User: How does a small helical protein hold a surface where greasy patches sit among charged and hydrogen-bonding groups? Too polar, and the patches stay exposed; too greasy, and the polar groups lose their partners. The case here is a minibinder against a helix-turn-helix protein.
Target sequence: MSSIGERLREAREKKNLRQTQVKEKTGINNKTLSGYENGVSQPDMDTLKILAQLYEVSIDWLYGNTETTNKISTNTKNFLKAIELSDEQAHKFIKDNFVHHGKELSDETIREIISYARYKANQE
Starting binder sequence: PPFPERIRQRLVRALERFKNGQITAYDASQTIDEAMAAVSNSDESEEVKLEAAKVISDAAFTLKRLAQ

Computed backbone of the complex, before any changes:
């Protein structure tokens, strides 16, 4: 599992940025940045946010996913699983997630969403 | 662009960033959750919401496949 320093270096290199260019863009001293990348020191959260924004990566990516199998949000996971449910349970899920403050969807439209999602699931 | 296309552009960008190693699958899935919420909270017609839901379904299953 890559350290946060190794991930910082990887993200910088993928952006084709030298440490001196990071200094130019962020004000972070290149010796300080080298220390972060080599694990000599740890950046605080404000510094991580600056680097993550510059490198266009998330904070979660920088910390490494210790649970690569916990890859997607619970709500997206539940959406993907909805096609395996009874028609009643799938209908309730789609209704709850696509009708909150707006115009309520007809049962026919909800059935079309479910049918489409099941079609896409079987194309794998 | 029309509402379903705005949703599609956000989701395609998130999936590309995931493929390129710039964000996690969790981050990409949060964009999908935001898209579902956007459809739910919108005043768009039933036809437009159906189209957006199909776009969201496509992205969710694409993410599942890429994350395997």
């Amino acid at each position: 599992m890559s350290s946060i320093g190794e991930r910082l270096r990887e993200a910088r290199e993928k952006k084709n940025l030298r440490q001196t260019q990071v200094k130019e863009k962020t004000g972070i001293n290149n010796k300080t940045l080298s220390g972060y990348e080599n694990g000599v020191s740890q950046p605080d959260m404000d510094t991580l946010k600056i680097l993550a924004q510059l490198y266009e990566v998330s904070i979660d990516w920088l910390y490494g996913n210790t649970e690569t199998t916990n890859k997607i949000s619970t709500n997206t996971k539940n959406f993907l699983k909805a096609i395996e449910l009874s028609d009643e349970q799938a209908h309730k899920f789609i209704k709850d997630n696509f009708v909150h403050h707006g115009k309520e969807l007809s049962d026919e439209t909800i059935r079309e969403i479910i049918s489409y999602a099941r079609y896409k699931a079987n194309q794998e | 662009p029309p509402f379903p296309e705005r949703i599609r552009q956000r989701l395609v960008r998130a999936l590309e960033r995931f493929k390129n190693g710039q964000i996690t699958a969790y981050d990409a899935s949060q964009t999908i959750d935001e898209a579902m919420a956007a459809v739910s909270n919108s005043d768009e017609s039933e036809e437009v919401k159906l189209e957006a839901a199909k776009v969201i379904s496509d992205a969710a299953f694409t993410l599942k496949r890429l994350a395997q």
What does the site look like?

Model: The target's nonpolar side chains include Phe79, Leu80, Phe98 and Ile113, with Tyr116 beside them. Around these lie Lys71, Ser73, Thr76, Glu84, Glu112 and Lys120, which offer charge or hydrogen bonds. The binder meets them mostly with its second and third helices. Everything said here about structures and effects is a likely but unverified prediction from a structural model, not a measurement.

User: Take the third helix first. What does the variant Ser57Phe plus Leu63Trp do?

Model: It is computed to be unfavorable. Ser57 packs on the target's Phe79 and Tyr116; Phe57 keeps Phe79, gives up Tyr116 and reaches Ile94, Ile113 and Ala117. Leu63 packs on target Ile72, while Trp63 hardly meets it. The larger Trp probably fits poorly there, though the two edits are not separated. The start remains the current lead.

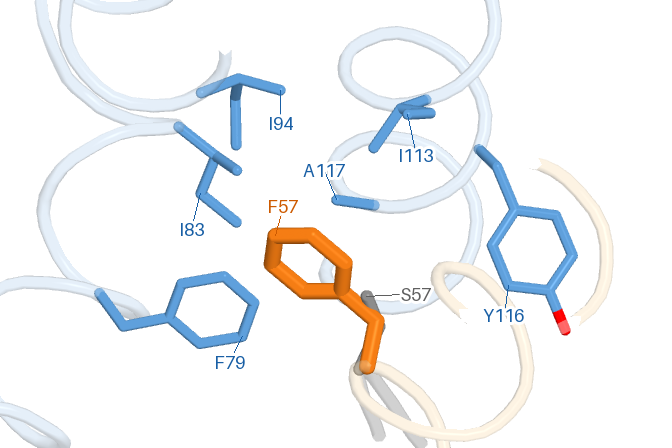
Close-up of Ser57Phe near target residues Phe79, Ile83, Ile94, Ile113, Tyr116 and Ala117, with the old side chain gray, the new one orange and the target blue. These views use one predicted model apiece and draw its polar contacts as dashes; the discussion ignores those that don't recur across predictions.

User: Next, Val39Leu on the second helix plus Lys49Ile on the third?

Model: This pair is computed to be favorable and becomes the current lead. Leu39 packs on the target's Phe98, just as Val39 does. Lys49 packs on target Leu105, and Ile49 adds His100. A nonpolar side chain probably suits Leu105 better than a charged one, but the gain belongs to the pair.

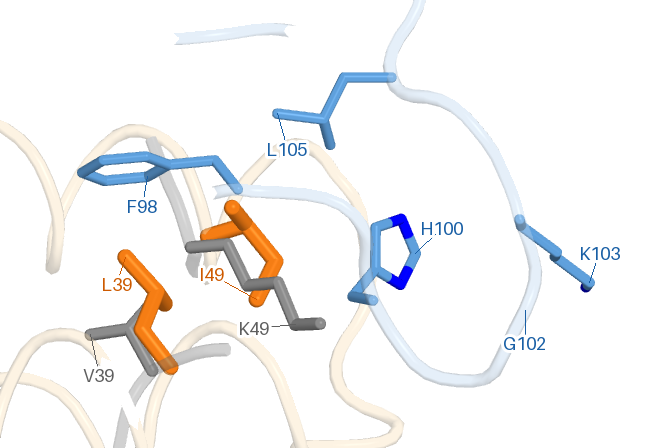
Close-up of Lys49Ile and Val39Leu near target residues Phe98, His100, Gly102, Lys103 and Leu105.

User: And Gln30Arg plus Met36Phe, both on the second helix?

Model: The computed effect is neutral, so the current lead stays. Residue 30 only grazes target Ser73, as Gln or as Arg. Met36 packs on the target's Asn75, Phe79 and Phe98; Phe36 keeps the two aromatic partners and drops Asn75. Elsewhere, Lys64 loses its salt bridge with target Glu84. Phe is probably an adequate nonpolar stand-in for Met here.

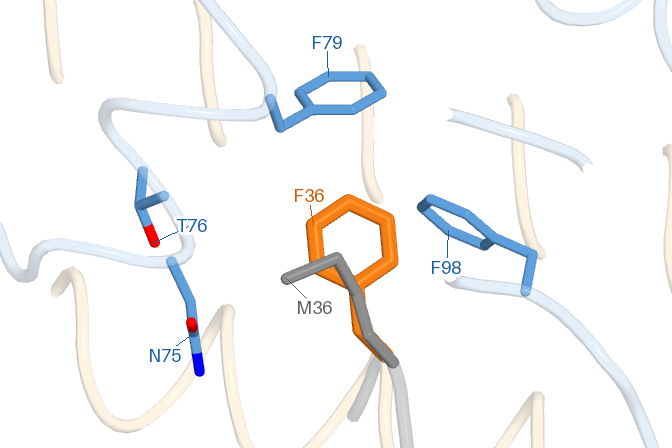
Close-up of Met36Phe near target residues Asn75, Thr76, Phe79 and Phe98.

User: What about Glu44Leu in the loop, with Lys54Tyr and Ala60Asp on the third helix?

Model: Computed to be strongly unfavorable, this variant is not carried forward. In the current lead, Glu44 hardly touches the target, Lys54 packs on target Tyr116, and Ala60 packs on target Phe79 and Leu80. With the edits, the model no longer settles on a reliable placement, so no new contacts can be read. Asp60 would put a charge against a greasy patch, a plausible but unisolated cause.

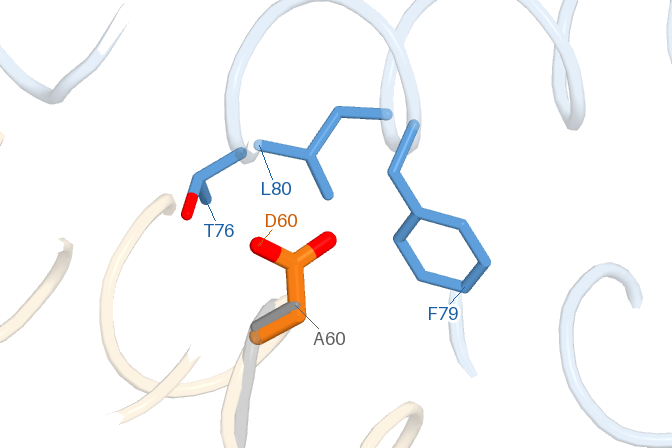
Close-up of Ala60Asp near target residues Thr76, Phe79 and Leu80, with the variant laid onto the earlier design's pose.

User: Now Ser40Phe plus Asn41Ser on the second helix, and Ser57Ile on the third?

Model: Together they are computed to be favorable, and the variant becomes the current lead. Ser40 hydrogen-bonds to the backbone of the target's Val99; Phe40 instead packs on Asn97, Phe98 and His101. Asn41 grazes target His101, whereas Ser41 packs on it. Ile57 keeps the contacts of Ser57 with target Phe79, Tyr116 and Ala117, and adds Lys120. The likeliest reason is more nonpolar contact, though no single edit can claim the gain.

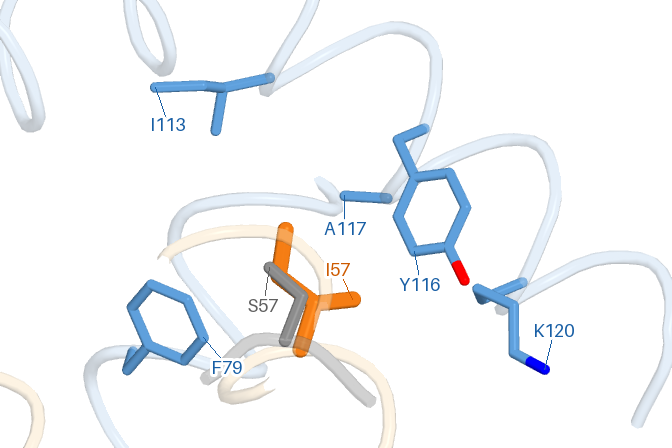
Close-up of Ser57Ile near target residues Phe79, Ile113, Tyr116, Ala117 and Lys120.

User: Staying on the second helix, how does Met36Ile plus Phe40Met fare?

Model: It is computed to be unfavorable, so Phe40 and Met36 stay. Ile36 still packs on target Phe79, as Met36 does. Met40 keeps the target's Asn97 and Phe98 but trades His101 for His100. Losing an aromatic ring beside these residues may matter, although the contacts alone do not settle which edit costs more.

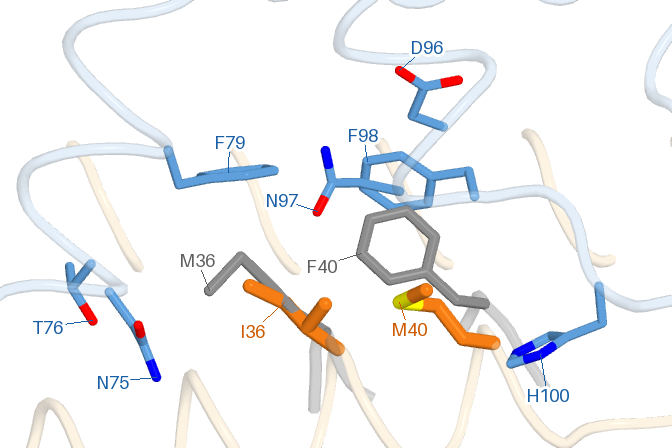
Close-up of Phe40Met and Met36Ile near target residues Asn75, Thr76, Phe79, Asp96, Asn97, Phe98 and His100.

User: Try Arg17Lys on the first helix with Tyr26Glu and Met36Phe on the second.

Model: The model computes this variant to be unfavorable, and the current lead is unchanged. Arg17 hydrogen-bonds to the backbone of target Glu56; Lys17 makes no steady contact. Tyr26 pairs backbone to backbone with target Lys71 and packs on Ser73; Glu26 keeps the pairing but loses the packing. Phe36 holds target Phe79, as Met36 does. Losing the aromatic side chain at 26 is a possible cause, not an isolated one.

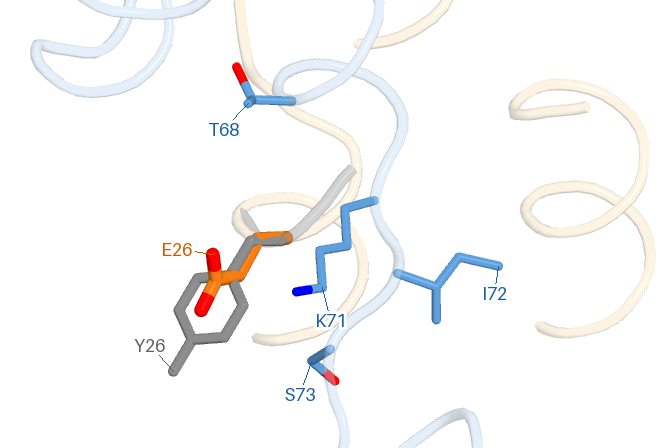
Close-up of Tyr26Glu near target residues Thr68, Lys71, Ile72 and Ser73.

User: What follows from Tyr26Phe, Ser29Ala and Phe40Ser, all on the second helix?

Model: A strongly unfavorable effect is computed, and none of the three is kept. Phe26 hardly touches target Lys71 and loses the backbone pairing. Ser29 packs on the target's Ile72, Ser73 and Thr76 and hydrogen-bonds with the latter two; Ala29 retains only Ile72. Ser40 barely reaches target Val99 and His101, where Phe40 packs on Asn97, Phe98 and His101. Ala has no hydroxyl to replace that of Ser29, which probably contributes.

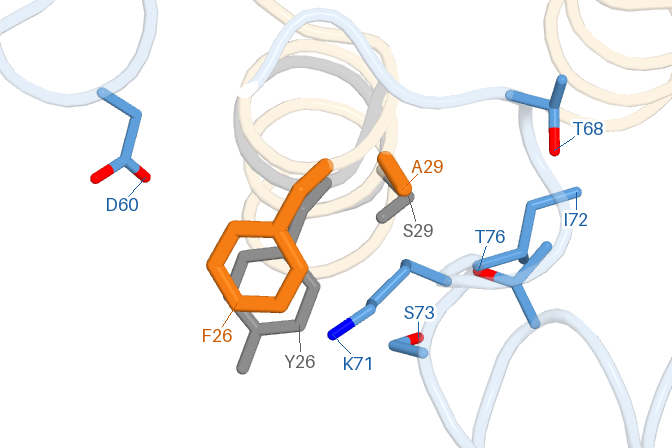
Close-up of Ser29Ala and Tyr26Phe near target residues Asp60, Thr68, Lys71, Ile72, Ser73 and Thr76.

User: Consider Ala25Asn at the start of the second helix, with Lys64Arg and Ala67Asp on the third.

Model: This one is computed to be unfavorable, leaving the current lead in place. Ala25 pairs backbone to backbone with target Thr69 and packs on Asn70; Asn25 hydrogen-bonds to target Lys77 instead. Arg64 keeps the salt bridge of Lys64 with target Glu84 but loses packing on Leu80. Asp67 no longer packs on target Asn70. The whole binder also shifts, so the contacts cannot assign blame to one edit.

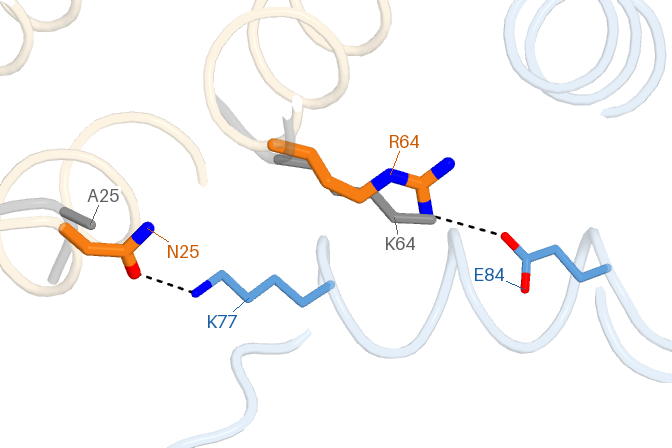
Close-up of Ala25Asn and Lys64Arg near target residues Lys77 and Glu84, with the old binder laid onto the new pose.

User: How about Met36Tyr and Phe40Leu on the second helix, plus Phe61Trp on the third?

Model: Strongly unfavorable, by the same computation; the current lead holds. Tyr36 leaves target Phe79, packing on Phe98 and hydrogen-bonding to the backbone of Asn97. Leu40 keeps target Phe98 but loses Asn97 and His101. Phe61 packs on the target's Leu80, Ile83, Lys120 and Ala121, and Trp61 gives up Ile83. Changes in side-chain size probably disturb the nonpolar packing, but the edits' shares are unknown.

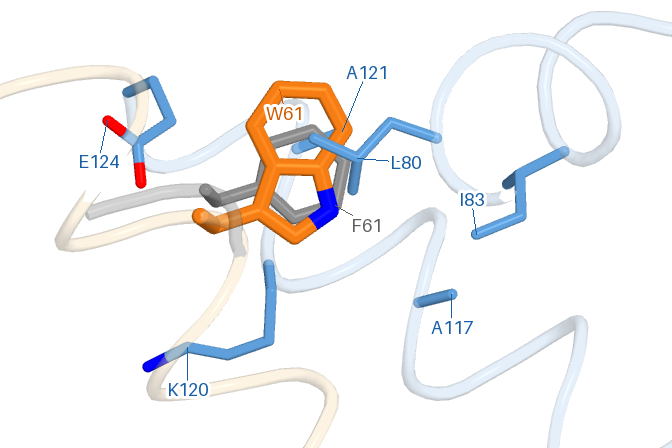
Close-up of Phe61Trp near target residues Leu80, Ile83, Ala117, Lys120, Ala121 and Glu124.

User: On the third helix, what do Glu46Arg, Ala60Leu and Lys64Tyr do together?

Model: They are computed to be unfavorable, so they are dropped. Glu46 packs on target Leu105, Ser106 and Thr109 and hydrogen-bonds with the last two. Arg46 keeps a hydrogen bond to Thr109 and gains salt bridges with target Glu108 and Glu112, but leaves Ser106. Leu60 adds target Thr76 and Phe79 to Leu80. Tyr64 keeps Leu80 without the salt bridge to Glu84. The new contacts evidently do not compensate, perhaps because the hydrogen bonding at Ser106 is gone.

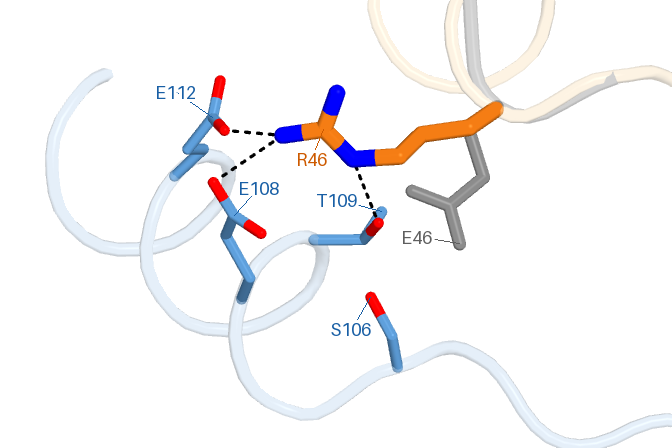
Close-up of Glu46Arg near target residues Ser106, Glu108, Thr109 and Glu112, with the old binder laid onto the new pose.

User: And Ala53Arg, Ala60Asn and Phe61Ala, again on the third helix?

Model: That variant is computed to be strongly unfavorable and goes no further. Before the edits, Ala53 packs on target Ile113, Ala60 on Leu80, and Phe61 on Leu80, Ile83, Lys120 and Ala121. Afterwards the model finds no dependable placement, so there are no new contacts to compare. Removing the large Phe61 side chain, while adding polar ones nearby, probably weakens the nonpolar contact.

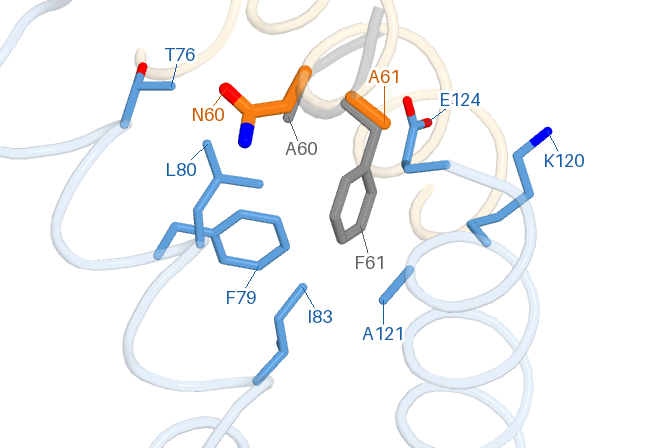
Close-up of Phe61Ala and Ala60Asn near target residues Thr76, Phe79, Leu80, Ile83, Lys120, Ala121 and Glu124, with the variant laid onto the earlier design's pose.

User: Then Arg17Leu on the first helix, Ser42Phe in a loop and Asp58Glu on the third helix?

Model: The prediction is unfavorable, and the current lead stays as it was. Leu17 hardly touches target Glu56, losing the hydrogen bond Arg17 makes to its backbone. Phe42 only grazes target His101, much as Ser42 only grazes Lys103. Glu58 retains the hydrogen bond with target Tyr116 and the salt bridge with Lys120. The contacts do not clearly explain the result.

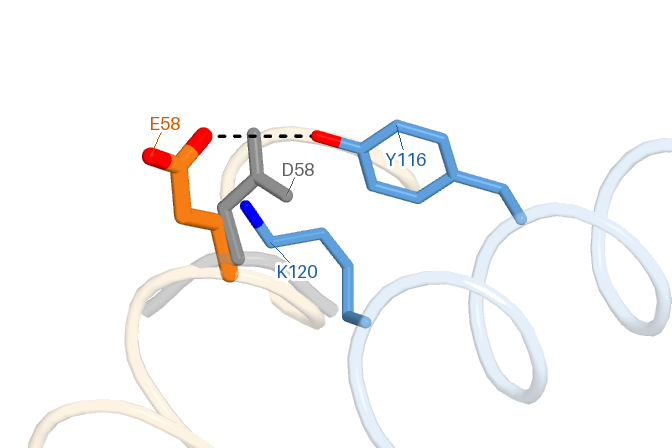
Close-up of Asp58Glu near target residues Tyr116 and Lys120.

User: Let me ask about Gly21Ala in a loop, Asp33Ser on the second helix and Lys64Ala on the third.

Model: As a set, these are computed to be unfavorable and are not kept. Ala21 preserves the backbone hydrogen bond to target Trp61 and packs on it too. Ser33 keeps hydrogen bonds with target Ser73 and Thr76, but loses packing on Asn75 and the bond to the backbone of Thr76. Ala64 barely touches target Leu80 and cannot form the salt bridge Lys64 has with Glu84. That short, uncharged side chain may be part of the cost.

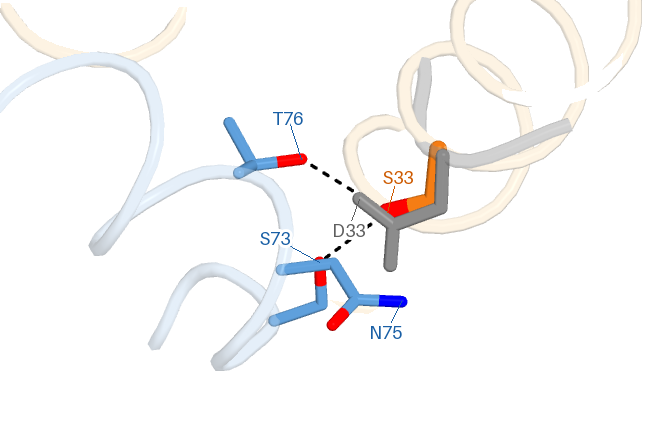
Close-up of Asp33Ser near target residues Ser73, Asn75 and Thr76.

User: What of Met36Leu and Leu39Met on the second helix, with Lys54Arg on the third?

Model: This variant is computed to be favorable and replaces the current lead. Leu36 packs on target Phe79 as Met36 does, and Met39 holds Phe98 as Leu39 does. Arg54 keeps the packing of Lys54 on target Tyr116 and adds a salt bridge with Glu112. That attraction between opposite charges is the only listed contact gain, so it is a reasonable, though unproven, explanation.

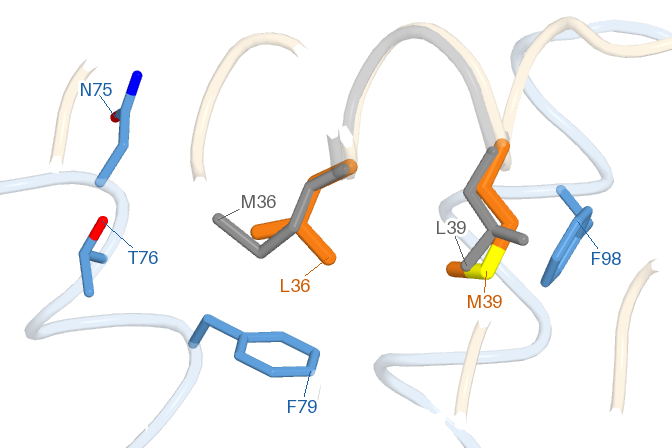
Close-up of Met36Leu and Leu39Met near target residues Asn75, Thr76, Phe79 and Phe98.

User: Phe18Tyr on the first helix, with Ala25Asn on the second?

Model: Unfavorable, as computed, so both original residues remain. Phe18 only brushes target Thr69 and Asn70, and Tyr18 loses even that. Asn25 keeps packing on target Asn70 and hydrogen-bonds to the backbones of Asn70 and Lys71, but the backbone pairing of Ala25 with Thr69 disappears. Polar Asn may disturb that pairing, though the edits are not separated.

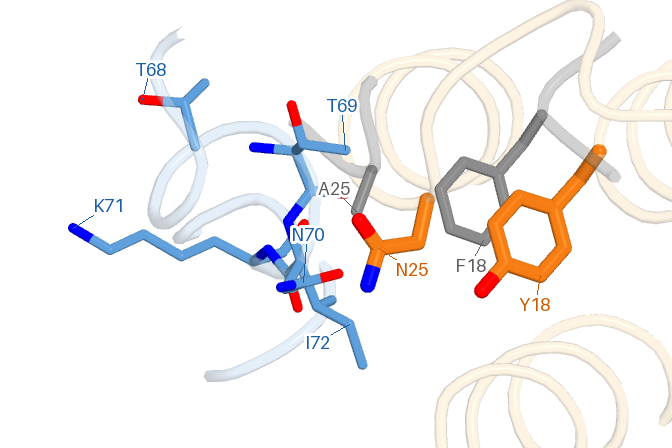
Close-up of Ala25Asn and Phe18Tyr near target residues Thr68, Thr69, Asn70, Lys71 and Ile72.

User: How do Ala25Phe and Phe40Gln on the second helix combine with Arg54Tyr on the third?

Model: Badly: the variant is computed to be strongly unfavorable, and the current lead survives. Phe25 loses steady contact with the target, including the pairing with Thr69. Gln40 keeps target Phe98 but not Asn97 or His101. Tyr54 still packs on target Tyr116 but, being uncharged, cannot hold the salt bridge with Glu112. The binder also shifts, so these losses cannot be weighed separately.

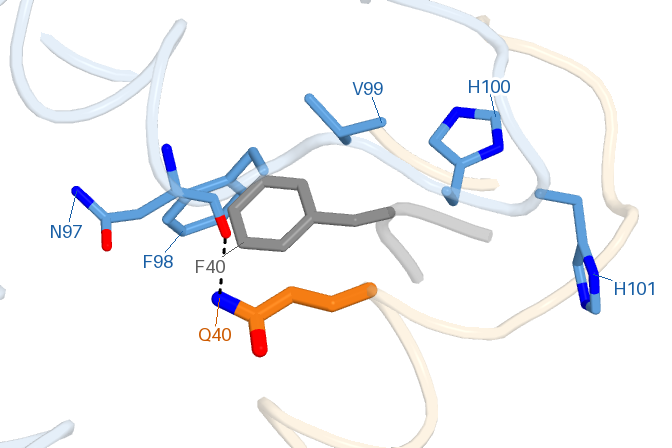
Close-up of Phe40Gln near target residues Asn97, Phe98, Val99, His100 and His101.

User: And Leu50Arg plus Leu63Pro, both on the third helix?

Model: They are computed to be strongly unfavorable, so neither is adopted. Leu50 packs on target Glu112 and Ile113; Arg50 forms a salt bridge with Glu112 and contacts Thr109, but abandons Ile113. Pro63 loses the packing of Leu63 on target Ile72. Proline generally disrupts a helix, a likely contributor here.

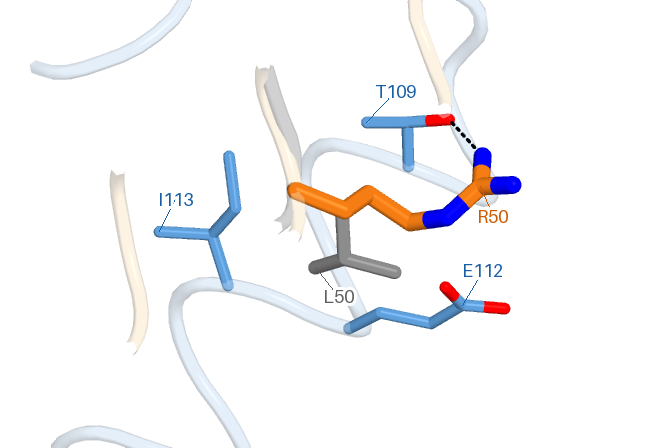
Close-up of Leu50Arg near target residues Thr109, Glu112 and Ile113.

User: What about Arg17Ala on the first helix, Asp33Gly on the second and Asp58Asn on the third?

Model: The change is computed to be neutral, and the current lead is retained. Ala17 loses the hydrogen bond to the backbone of target Glu56. Gly33 keeps only a backbone hydrogen bond to target Thr76. Asn58 still hydrogen-bonds with target Lys120, but loses the salt bridge and the contacts with Tyr116. Why so many losses cost so little is not clear from the contacts.

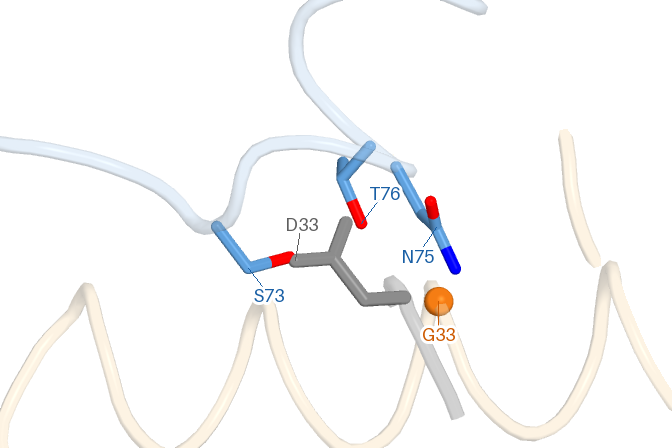
Close-up of Asp33Gly near target residues Ser73, Asn75 and Thr76.

User: Which design is best overall, then?

Model: The best is the current lead that carries Met36Leu, Val39Met, Ser40Phe, Asn41Ser, Lys49Ile, Lys54Arg and Ser57Ile relative to the start. It is computed to be strongly favorable against that start.
Final binder sequence: PPFPERIRQRLVRALERFKNGQITAYDASQTIDEALAAMFSSDESEEVILEAARVIIDAAFTLKRLAQ

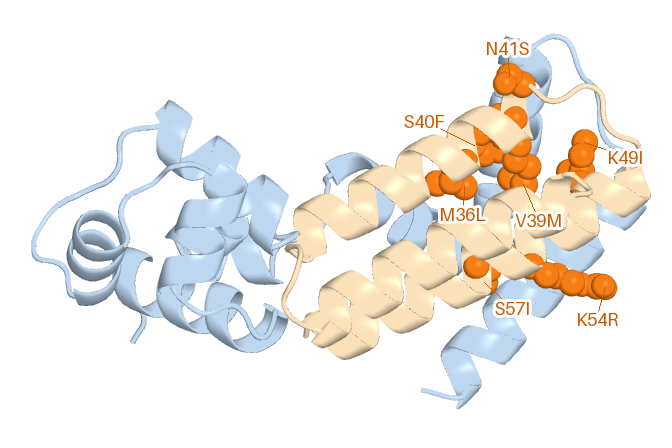
The whole final complex, with the target pale blue, the binder pale orange and the side chains that differ from the start shown as orange spheres.

User: What does this target want from a binder?

Model: The predictions favor a nonpolar core with polar contacts around it. On the binder's second helix, position 40 favors Phe against the target's Asn97, Phe98 and His101: every variant replacing it with Met, Ser, Leu or Gln scores worse, always alongside other edits. Position 39 accepts Val, Leu or Met against Phe98. Position 36 favors Leu or Met on Phe79, and tolerates Phe in one setting.

On the third helix, the predictions favor Ile49 near Leu105, Leu50 on Ile113, Ile57 on Phe79 and Tyr116, and Phe61 on Leu80 and Ile83. Ala60 looks best left small and uncharged, and Leu63 left as it is, without Trp or Pro.

Among polar positions, Ser29 appears valuable for its hydrogen bonds with Ser73 and Thr76, and Glu46 for those with Ser106 and Thr109. Arg54 suits Glu112 through opposite charge. Lys64 is less certain: its salt bridge with Glu84 is lost in one neutral variant, yet replacing the residue accompanies worse results. Ala25 is best kept, since neither Asn nor Phe preserves its pairing with Thr69.

Arg17, Asp33 and Asp58 seem more negotiable, as changing all three together is neutral, though compensating effects could hide there. What to avoid is charge against the greasy patches, loss of the aromatic side chains at 40 and 61, and the assumption that a new salt bridge repays lost packing. Most edits were combined, so these remain preferences, not proven rules.